# Antibody swaps against a Burkholderia DUF3717 protein

The target was a DUF3717 domain-containing protein from Burkholderia, and the sequence used may cover only one domain of it. The binder was an antibody Fv, with its heavy chain (HC) and light chain (LC) each numbered sequentially.

Target sequence: MSTSGAERHTYTITEVEQSINFWRSRDDAADGAALRGPARSLADVYGLMIYEDAEVVYAVKLKPDQREALDKALATLHPNAG

Starting Fv: VH: QVQLQESGPGLVKPSETLSLTCTVSGGLYRGVLYTWIRQPPGKGLEWIGYITYKGTTRYNPSLKSRVTISVDTSKSQFSLKLSSVTAADTAVYYCATFTYNPAGGVWSLDVWGHGTTVTVSS VL: DIQMTQSPSSVSASVGDRVTITCRASQGISDLLAWYQQKPGKAPKLLIYAADNLESGVPSRFSGSGSGTDFTLTISSLQPEDFATYYCQQDIIFPLTFGQGTKVEIK

Computed backbone of the complex, before any changes:
């Protein structure tokens, strides 16, 4: 797990999955008629991780919107995670 | 062209273990999730789980305690064991490939076996 | 788990008719929805992936649309060989889940 208050270096596949669930459970799809919302952007990360059989993804490999989506979801789901 | 064929006993007694094998023409590859799906008579499709060619598995939580999927790359096969079966496990069982297209960044269940009927009966 | 609900459960239509089948996800799945055709006694066959991408070899009379929670499969001019049951399936997250099916009968 990455530490809170510092720049994260990695995210686990479980954290990616939790973040996808976080964004899709907010039903942003109705207002997310735009081509991609946060859940869809993170689904790209998730799919590639499964393809590579990877347990973690490095933050430097993520697009800025993907990292922002992960950080926002995880901060909400795990506010005291360190 | 990839082809899949299920094999195994069509009749299994209650409380015993259902065991099926899927043979994959042309071998097992990276980027494919070798998948089991079942369809009870007159009903819809239920995803059981997958295995990768290196042996990584994921199972439907509804079946997780009873399911084992395994792979034998030397035989180009993957298999399903479902323990403690009941009449509710009677279904057509399909193997399929869930394949990632890196160019498009999407997954699909693109190739399916013919299916094999398994009946659970005393 | 994401529940997928199809409408209608069945439809009877004439050759040449436009047929529309809908699929609703219980939560947002973006565009990560596939459609399958299953004829009696046969395995499902992939028609459409990622909501609107036609699989190779599938006739152009089939099309898909939608994003988020509401999706549509359309057969623009129904042919006798299109008698089948159609399933939607989401692949945004595991477990993969399917709709309950829509049976299309030719009259």
């Amino acid at each position: 797990m990455s530490t809170s208050g510092a720049e994260r270096h990695t995210y686990t596949i479980t954290e990616v999955e939790q973040s996808i669930n976080f964004w899709r459970s907010r039903d942003d799809a109705a207002d997310g008629a735009a081509l991609r919302g946060p859940a869809r952007s993170l689904a790209d990360v998730y799919g590639l991780m499964i393809y590579e059989d990877a347990e973690v993804v490095y933050a430097v490999k993520l697009k800025p919107d993907q990292r922002e989506a992960l950080d926002k979801a995880l901060a909400t789901l795990h506010p005291n995670a360190g | 062209q990839v082809q899949l064929q299920e094999s195994g006993p069509g009749l299994v007694k209650p409380s015993e273990t259902l065991s099926l094998t899927c043979t994959v023409s042309g071998g097992l590859y990276r980027g494919v999730l070798y998948t089991w799906i079942r369809q009870p008579p007159g009903k819809g499709l239920e995803w059981i789980g997958y295995i990768t060619y290196k042996g990584t598995t994921r199972y439907n939580p509804s079946l997780k305690s009873r399911v084992t999927i395994s792979v034998d790359t030397s035989k180009s096969q993957f298999s399903l064991k479902l323990s403690s079966v009941t009449a509710a496990d009677t279904a057509v069982y399909y193997c399929a490939t869930f394949t990632y297209n890196p160019a498009g960044g999407v997954w699909s269940l693109d190739v399916w076996g013919h299916g094999t009927t398994v009946t659970v009966s005393s | 788990d994401i529940q997928m609900t199809q409408s209608p459960s069945s439809v009877s239509a004439s050759v040449g008719d436009r047929v529309t089948i809908t699929c609703r996800a219980s939560q947002g799945i973006s565009d990560l929805l596939a459609w399958y055709q299953q004829k009696p006694g046969k395995a499902p066959k992939l028609l459409i992936y990622a909501a609107d991408n036609l699989e190779s070899g599938v006739p152009s009379r089939f099309s898909g649309s939608g994003s988020g929670t509401d999706f549509t499969l359309t057969i623009s001019s129904l042919q006798p060989e299109d008698f089948a049951t159609y399933y939607c399936q989401q692949d945004i997250i595991f477990p993969l889940t399917f709709g309950q099916g829509t049976k299309v009968e030719i009259k």

The site was mostly helical. It offered nonpolar and aromatic surface at Ile20, Tyr46, Gly47, Leu48, Ile50 and Tyr51, and charges at Glu17, Arg24, Arg40 and the loop residue Asp53. Below, binder residues carry HC or LC, and residues without a chain label are the target's.

All structures and binding outcomes here were computed, and none was measured in an assay. Each variant was built on the baseline, the best design up to that point.

## 1. LC p.Leu32Ala

LC Leu32, in CDR-L1, packed against Arg40. Computed against the baseline, the swap to alanine was negative for binding and was dropped.

The variant had no reliable pose. Arginine has a long hydrocarbon stem that a leucine can rest on, and alanine was probably too short to do so.

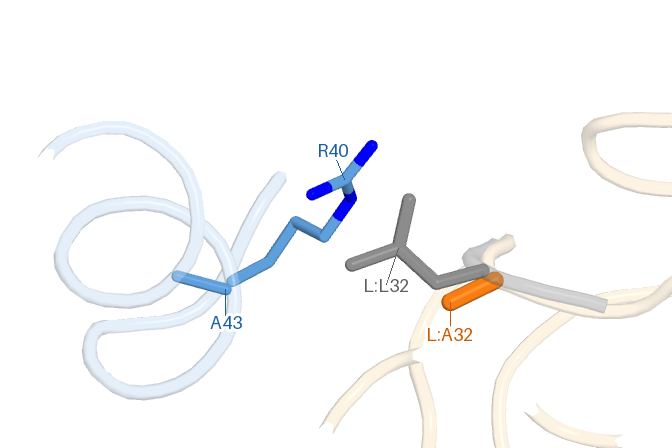
LC p.Leu32Ala near Arg40 and Ala43, with the old side chain in gray, the new one in orange and the target's residues in blue. Throughout, dashed lines are the polar contacts of just the one model drawn; only those that persist from model to model count as bonds in the text.

## 2. HC p.Pro102Leu + HC p.Gly105Asn + LC p.Phe94Tyr

In CDR-H3, HC Pro102 lay against Tyr51, while HC Gly105 only grazed Arg40 and Asp44. LC Phe94, in CDR-L3, packed on Tyr46 and Ile50. Carrying these swaps, the binder was improved in predicted binding and became the baseline.

HC Leu102 and LC Tyr94 kept their predecessors' partners, HC Asn105 settled against Asp44, and LC Ile93 picked up Asn21. Fuller packing may have helped, but this variant alone could not divide the credit.

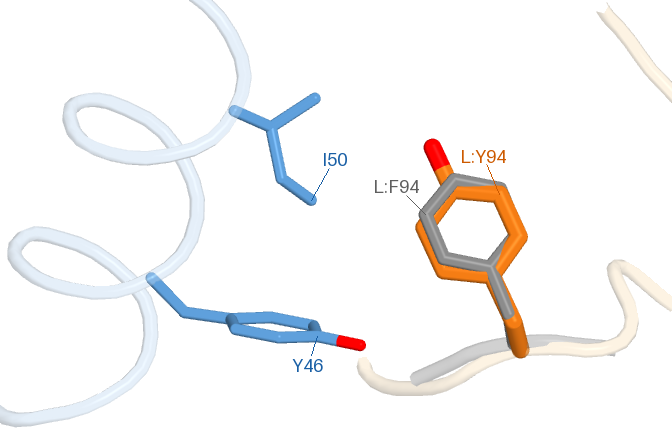
LC p.Phe94Tyr with Tyr46 and Ile50.

## 3. HC p.Gly31Arg + LC p.Ile93Leu

HC Gly31, in CDR-H1, had only a faint contact with Tyr51. LC Ile93, in CDR-L3, sat against Glu17, Ile20, Asn21 and Tyr46. With both swaps, the binder was predicted to grip the target about the same, so the baseline stood.

HC Arg31 packed on Tyr51 and hydrogen-bonded to it, and LC Leu93 added Arg24 to the old partners. HC Trp107, however, lost its packing on Gly47. Gains and losses may have cancelled.

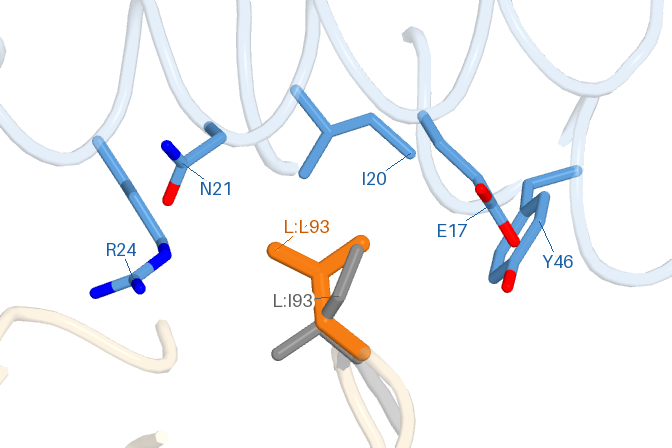
LC p.Ile93Leu among Glu17, Ile20, Asn21, Arg24 and Tyr46.

## 4. LC p.Asp91Asn

LC Asp91, in CDR-L3, had no lasting contact with the target. The computed result against the baseline was flat for binding, and the swap was not kept.

LC Asn91 found no stable partner either. Removing a charge while keeping the shape apparently mattered little here.

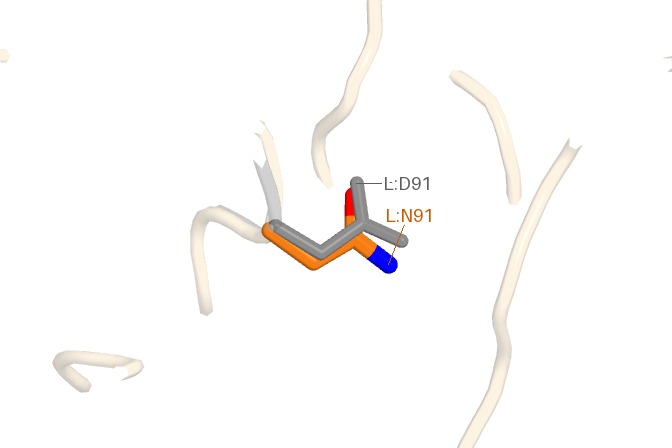
LC p.Asp91Asn, with no target residue close enough to be drawn.

## 5. LC p.Ile92Arg

LC Ile92, in CDR-L3, brushed Ile20, Arg24, Ala39, Ala43 and Tyr46. Carrying arginine there, the binder was severely impaired in predicted binding relative to the baseline, which stayed in place.

No dependable pose emerged. A long, positive side chain was probably a poor fit for largely nonpolar surroundings with Arg24 nearby. Light contact did not mean the position was free to change.

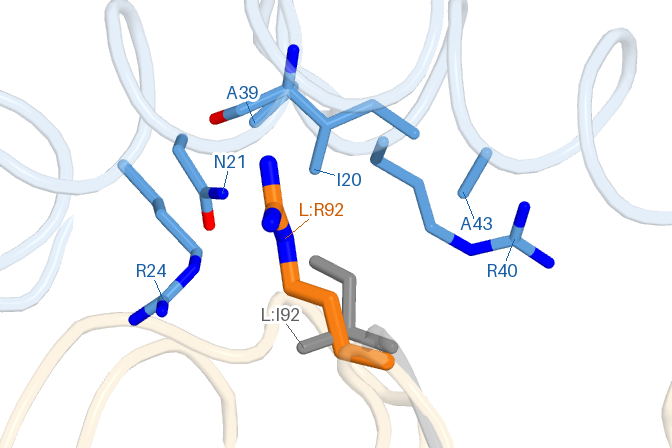
LC p.Ile92Arg laid onto the earlier design's pose, near Ile20, Arg24, Ala39, Arg40 and Ala43.

## 6. HC p.Arg58Thr + LC p.Ser30Arg

HC Arg58, in CDR-H2, formed a salt bridge with Glu17 and a hydrogen bond to Tyr46. LC Ser30, in CDR-L1, rested on Arg40. With this pair, the modelled binder gripped the target far worse, and both swaps were discarded.

The binder could not be placed with confidence. Threonine cannot form a salt bridge, and the new arginine would have brought like charge toward Arg40. Either could have caused the loss.

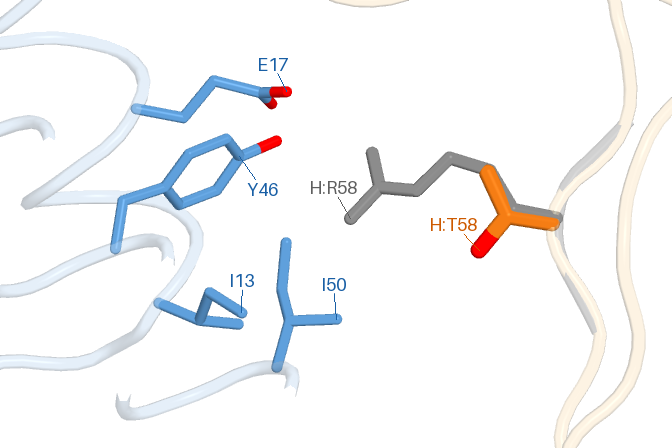
HC p.Arg58Thr laid onto the earlier design's pose, near Ile13, Glu17, Tyr46 and Ile50.

## 7. HC p.Trp107Leu + LC p.Gly28Asp + LC p.Leu32Tyr

HC Trp107, in CDR-H3, covered Gly47, Ile50 and Tyr51. In CDR-L1, LC Gly28 skimmed Arg24 and LC Leu32 leaned on Arg40. Computed against the baseline, the set was strongly negative for binding and was dropped.

The pose was uncertain. Glycine leaves an open patch on a helix that a broad ring can cover, and leucine probably covered Gly47 poorly. The LC swaps may also have contributed.

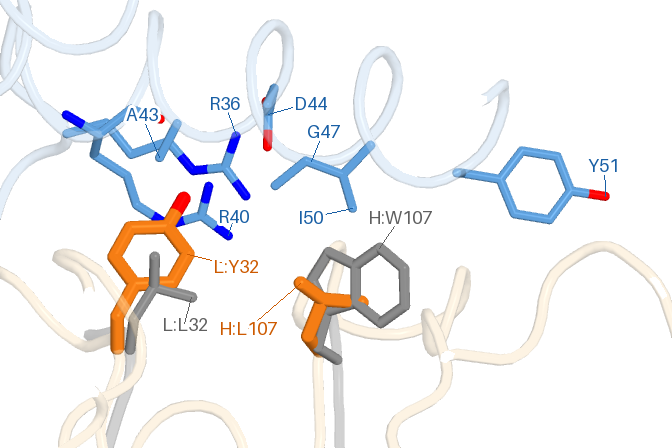
HC p.Trp107Leu + LC p.Leu32Tyr laid onto the earlier design's pose, near Arg40, Ala43, Asp44, Gly47, Ile50 and Tyr51.

## 8. HC p.Trp107Gln + LC p.Gln27Trp + LC p.Gly28Glu

HC Trp107 lay over Gly47, Ile50 and Tyr51. In CDR-L1, LC Gln27 packed on and hydrogen-bonded to Arg24, which LC Gly28 just reached. Carrying these swaps, the binder was heavily impaired in predicted binding, and the baseline remained.

Again there was no trustworthy pose. A polar glutamine on a nonpolar patch was one plausible cause, and replacing LC Gln27 with a bulky ring was another.

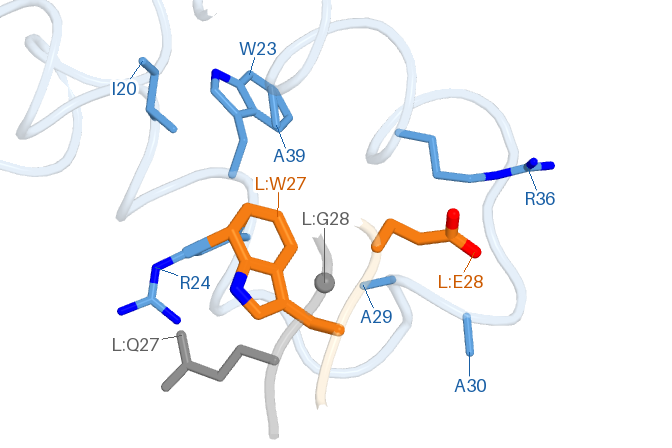
LC p.Gln27Trp + LC p.Gly28Glu near Ile20, Trp23, Arg24 and Arg36.

## 9. HC p.Trp107Tyr

This swap changed only HC Trp107, the residue over Gly47, Ile50 and Tyr51. With tyrosine there, the binder was expected to grip the target far worse than the baseline, and it was set aside.

Even this aromatic replacement gave no settled pose. The patch seemed to need the size and shape of tryptophan's fused rings, which would also fit the leucine and glutamine variants.

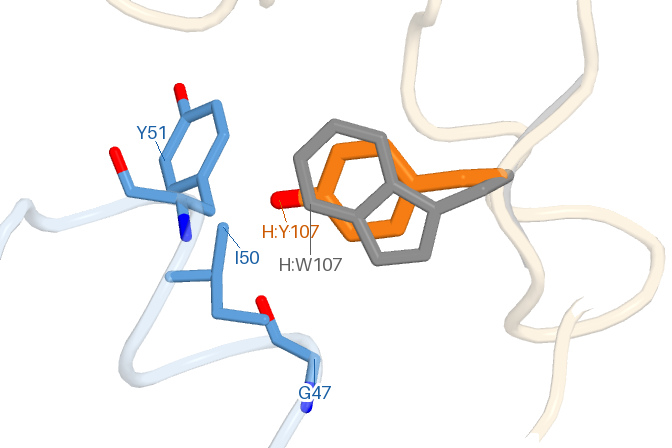
HC p.Trp107Tyr laid onto the earlier design's pose, with Gly47, Ile50 and Tyr51.

## 10. HC p.Asn105Ser

HC Asn105 packed against Asp44. Computed against the baseline, serine was negative for binding, so asparagine stayed.

HC Ser105 only grazed Arg40 and Asp44, much as the original glycine had. Asparagine's extra reach was the likely difference, suggesting that it had contributed in variant 2.

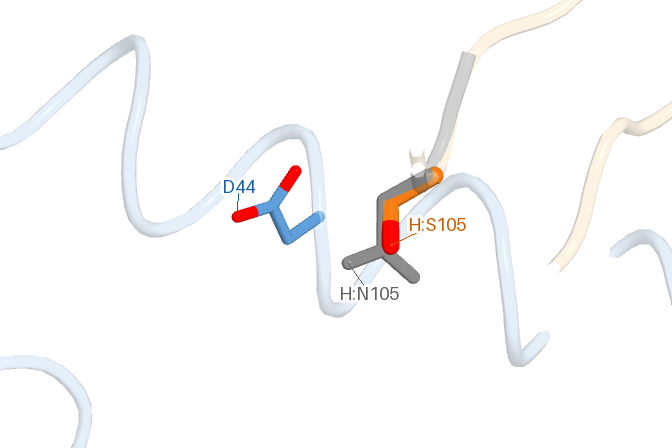
HC p.Asn105Ser beside Asp44.

## 11. HC p.Gly31Arg + LC p.Leu96Ile

HC Gly31 scarcely reached Tyr51, and LC Leu96, in CDR-L3, had no persistent target contact. Carrying both swaps, the binder was improved in predicted binding and replaced the baseline.

HC Arg31 again packed on and hydrogen-bonded to Tyr51, while LC Ile96 stayed off the target. LC Asp31 gained packing on Leu35. Lost were the packing of HC Trp107 on Gly47, that of LC Ile93 on Glu17, and the LC Gln27 hydrogen bond to Arg24.

The arginine had also been present in the flat variant 3, so its companion swap seemed to matter. The contacts did not show how.

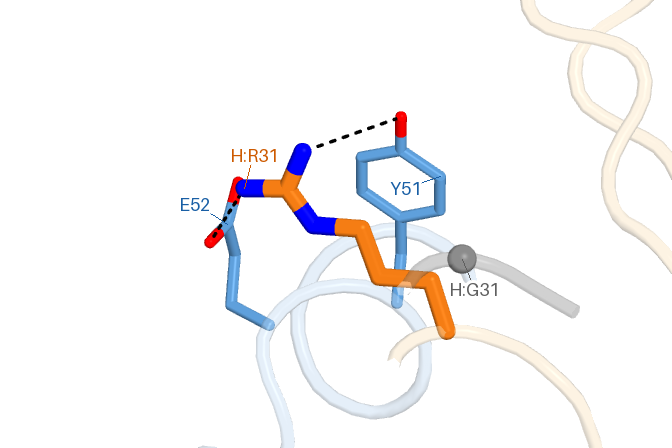
HC p.Gly31Arg with Tyr51 and Glu52.

## 12. HC p.Gly104Leu

HC Gly104, in CDR-H3, made only glancing contact with Arg40. With leucine there, the binder was predicted to grip the target better, and it became the baseline.

HC Leu104 hydrogen-bonded to Arg40 through its backbone, and HC Lys54 gained packing on Asp53. Leucine allows fewer backbone shapes than glycine, so it may have steadied the loop in a useful conformation.

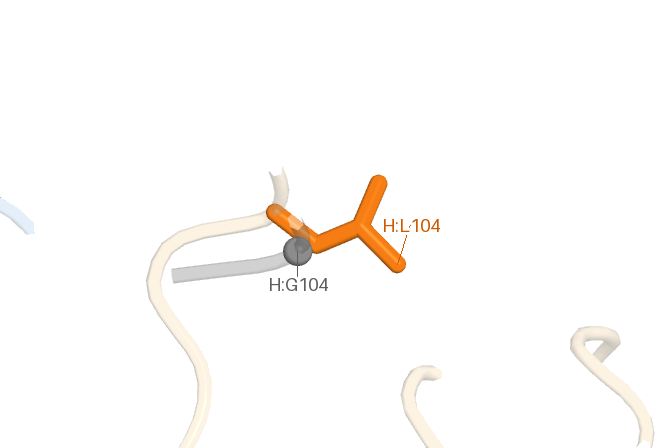
HC p.Gly104Leu, with no target residue close enough to be drawn.

## 13. HC p.Arg58Tyr

HC Arg58 held its salt bridge with Glu17. Computed against the baseline, tyrosine was strongly negative for binding and was not kept.

HC Tyr58 still hydrogen-bonded to Glu17, but without a charge. HC Arg31 lost a salt bridge it had by now formed with Glu52, and HC Thr52 lost hold of Asp53. LC Gln27 regained its bond to Arg24, and LC Tyr94 its packing on Tyr46 and Ile50. The charge pair at Glu17 probably anchored the heavy chain, consistent with variant 6.

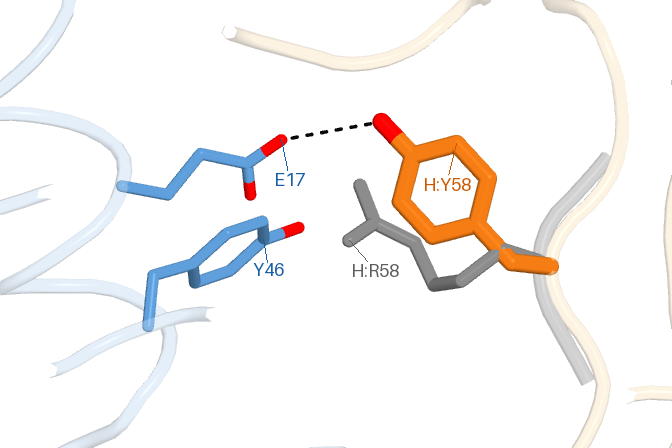
HC p.Arg58Tyr with Glu17 and Tyr46.

## 14. LC p.Tyr94Phe

In this baseline, LC Tyr94 packed against Glu17. Carrying the original phenylalanine again, the binder was impaired in predicted binding, so tyrosine stayed.

LC Phe94 lay on Tyr46 and Ile50 instead. LC Gln27 recovered its bond to Arg24, and LC Ile93 its contact with Glu17. However, HC Trp107 lost a hydrogen bond to the Gly47 backbone, LC Ile29 left Arg24, and LC Ile92 left Tyr46. The hydroxyl may have suited the polar surroundings of Glu17 and subtly changed how the Fv sat.

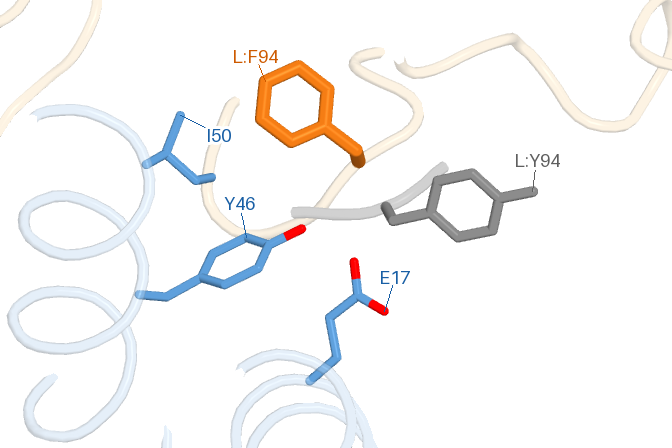
LC p.Tyr94Phe with Glu17, Tyr46 and Ile50.

## 15. HC p.Arg31Asn + HC p.Asn105Ser + LC p.Tyr94Phe

HC Arg31 packed on Tyr51 and paired with Glu52, HC Asn105 touched Asp44, and LC Tyr94 touched Glu17. With these swaps, the modelled binder gripped the target worse, and the baseline held.

HC Asn31 stayed on Tyr51 and bonded to its backbone, but the salt bridge was gone. HC Ser105 made a backbone hydrogen bond to Arg40. LC Phe94 made one to Tyr46 and packed on Tyr46 and Ile50, while HC Trp107 lost its bond to Gly47. The serine and phenylalanine had each been unfavorable alone, so the cost of losing HC Arg31 remained unknown.

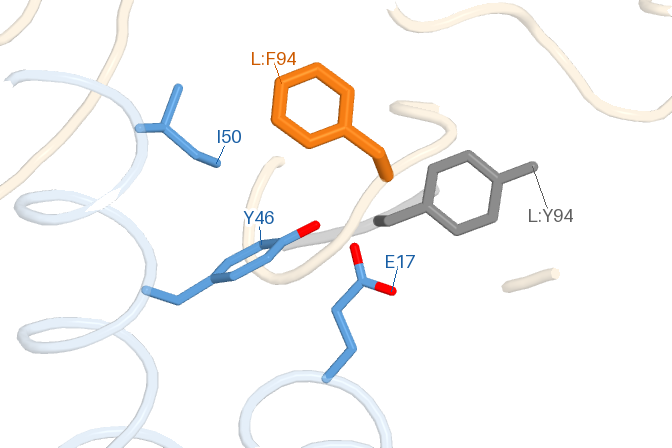
LC p.Tyr94Phe, one of this variant's swaps, near Glu17, Tyr46 and Ile50.

## 16. HC p.Leu33Asp + LC p.Asp31Glu

HC Leu33, in CDR-H1, packed on Ile50, and LC Asp31, in CDR-L1, formed a salt bridge with Arg40. Computed against the baseline, the pair was strongly negative for binding and was dropped.

No credible pose was found. Placing a charge against Ile50 seemed the likelier cause, although the longer glutamate could also have upset the salt bridge.

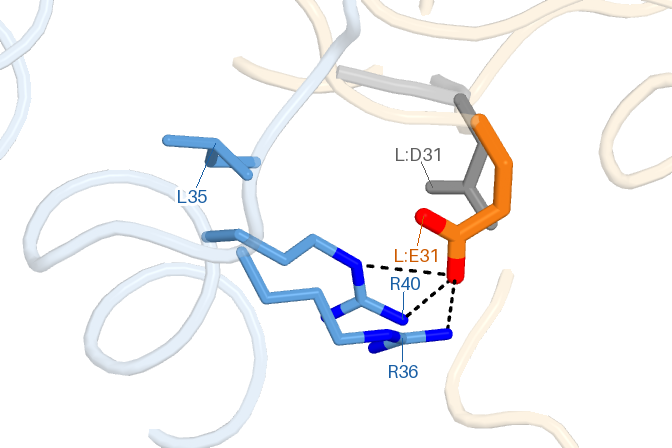
LC p.Asp31Glu near Leu35, Arg36 and Arg40.

## The best design

Variant 12 was the best overall, with a confidently modelled interface and far better predicted binding than the start. It carried HC p.Gly31Arg + HC p.Pro102Leu + HC p.Gly104Leu + HC p.Gly105Asn + LC p.Phe94Tyr + LC p.Leu96Ile.

Final Fv: VH: QVQLQESGPGLVKPSETLSLTCTVSGGLYRRVLYTWIRQPPGKGLEWIGYITYKGTTRYNPSLKSRVTISVDTSKSQFSLKLSSVTAADTAVYYCATFTYNLALNVWSLDVWGHGTTVTVSS VL: DIQMTQSPSSVSASVGDRVTITCRASQGISDLLAWYQQKPGKAPKLLIYAADNLESGVPSRFSGSGSGTDFTLTISSLQPEDFATYYCQQDIIYPITFGQGTKVEIK

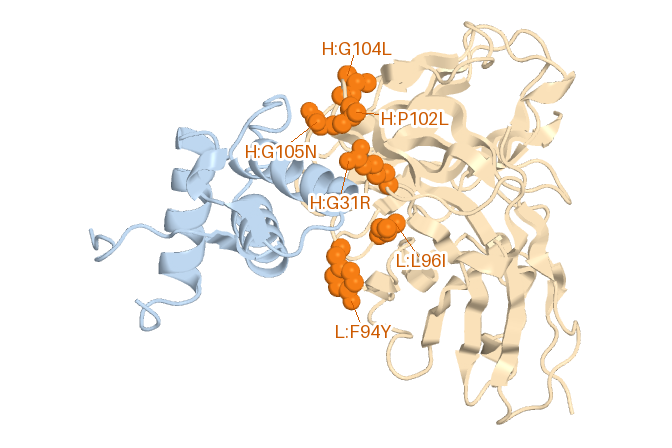
The final complex, with the target in pale blue, the binder in pale orange and the side chains that differ from the start as orange spheres.

## What this target wants

The predictions favored large nonpolar side chains over Gly47, Leu48, Ile50 and Tyr51. HC Trp107 tolerated none of the replacements tried, and HC Leu33, Tyr100 and Leu102 completed that surface, though none of them was tested alone.

Around it, they favored opposite charges, most clearly HC Arg58 at Glu17. HC Arg31 at Glu52 and LC Asp31 at Arg40 fitted the same pattern on weaker evidence, and HC Thr52 and Thr56 supplied hydrogen bonds to Asp53. Single swaps supported leucine at HC 104 and LC 32, asparagine at HC 105 and tyrosine at LC 94.

The predictions argued against shrinking HC Trp107, HC Asn105 or LC Leu32, neutralizing HC Arg58, or putting arginine at LC 92. Acid against Ile50 and positive charge beside Arg40 were also suspect, although each appeared only alongside another swap.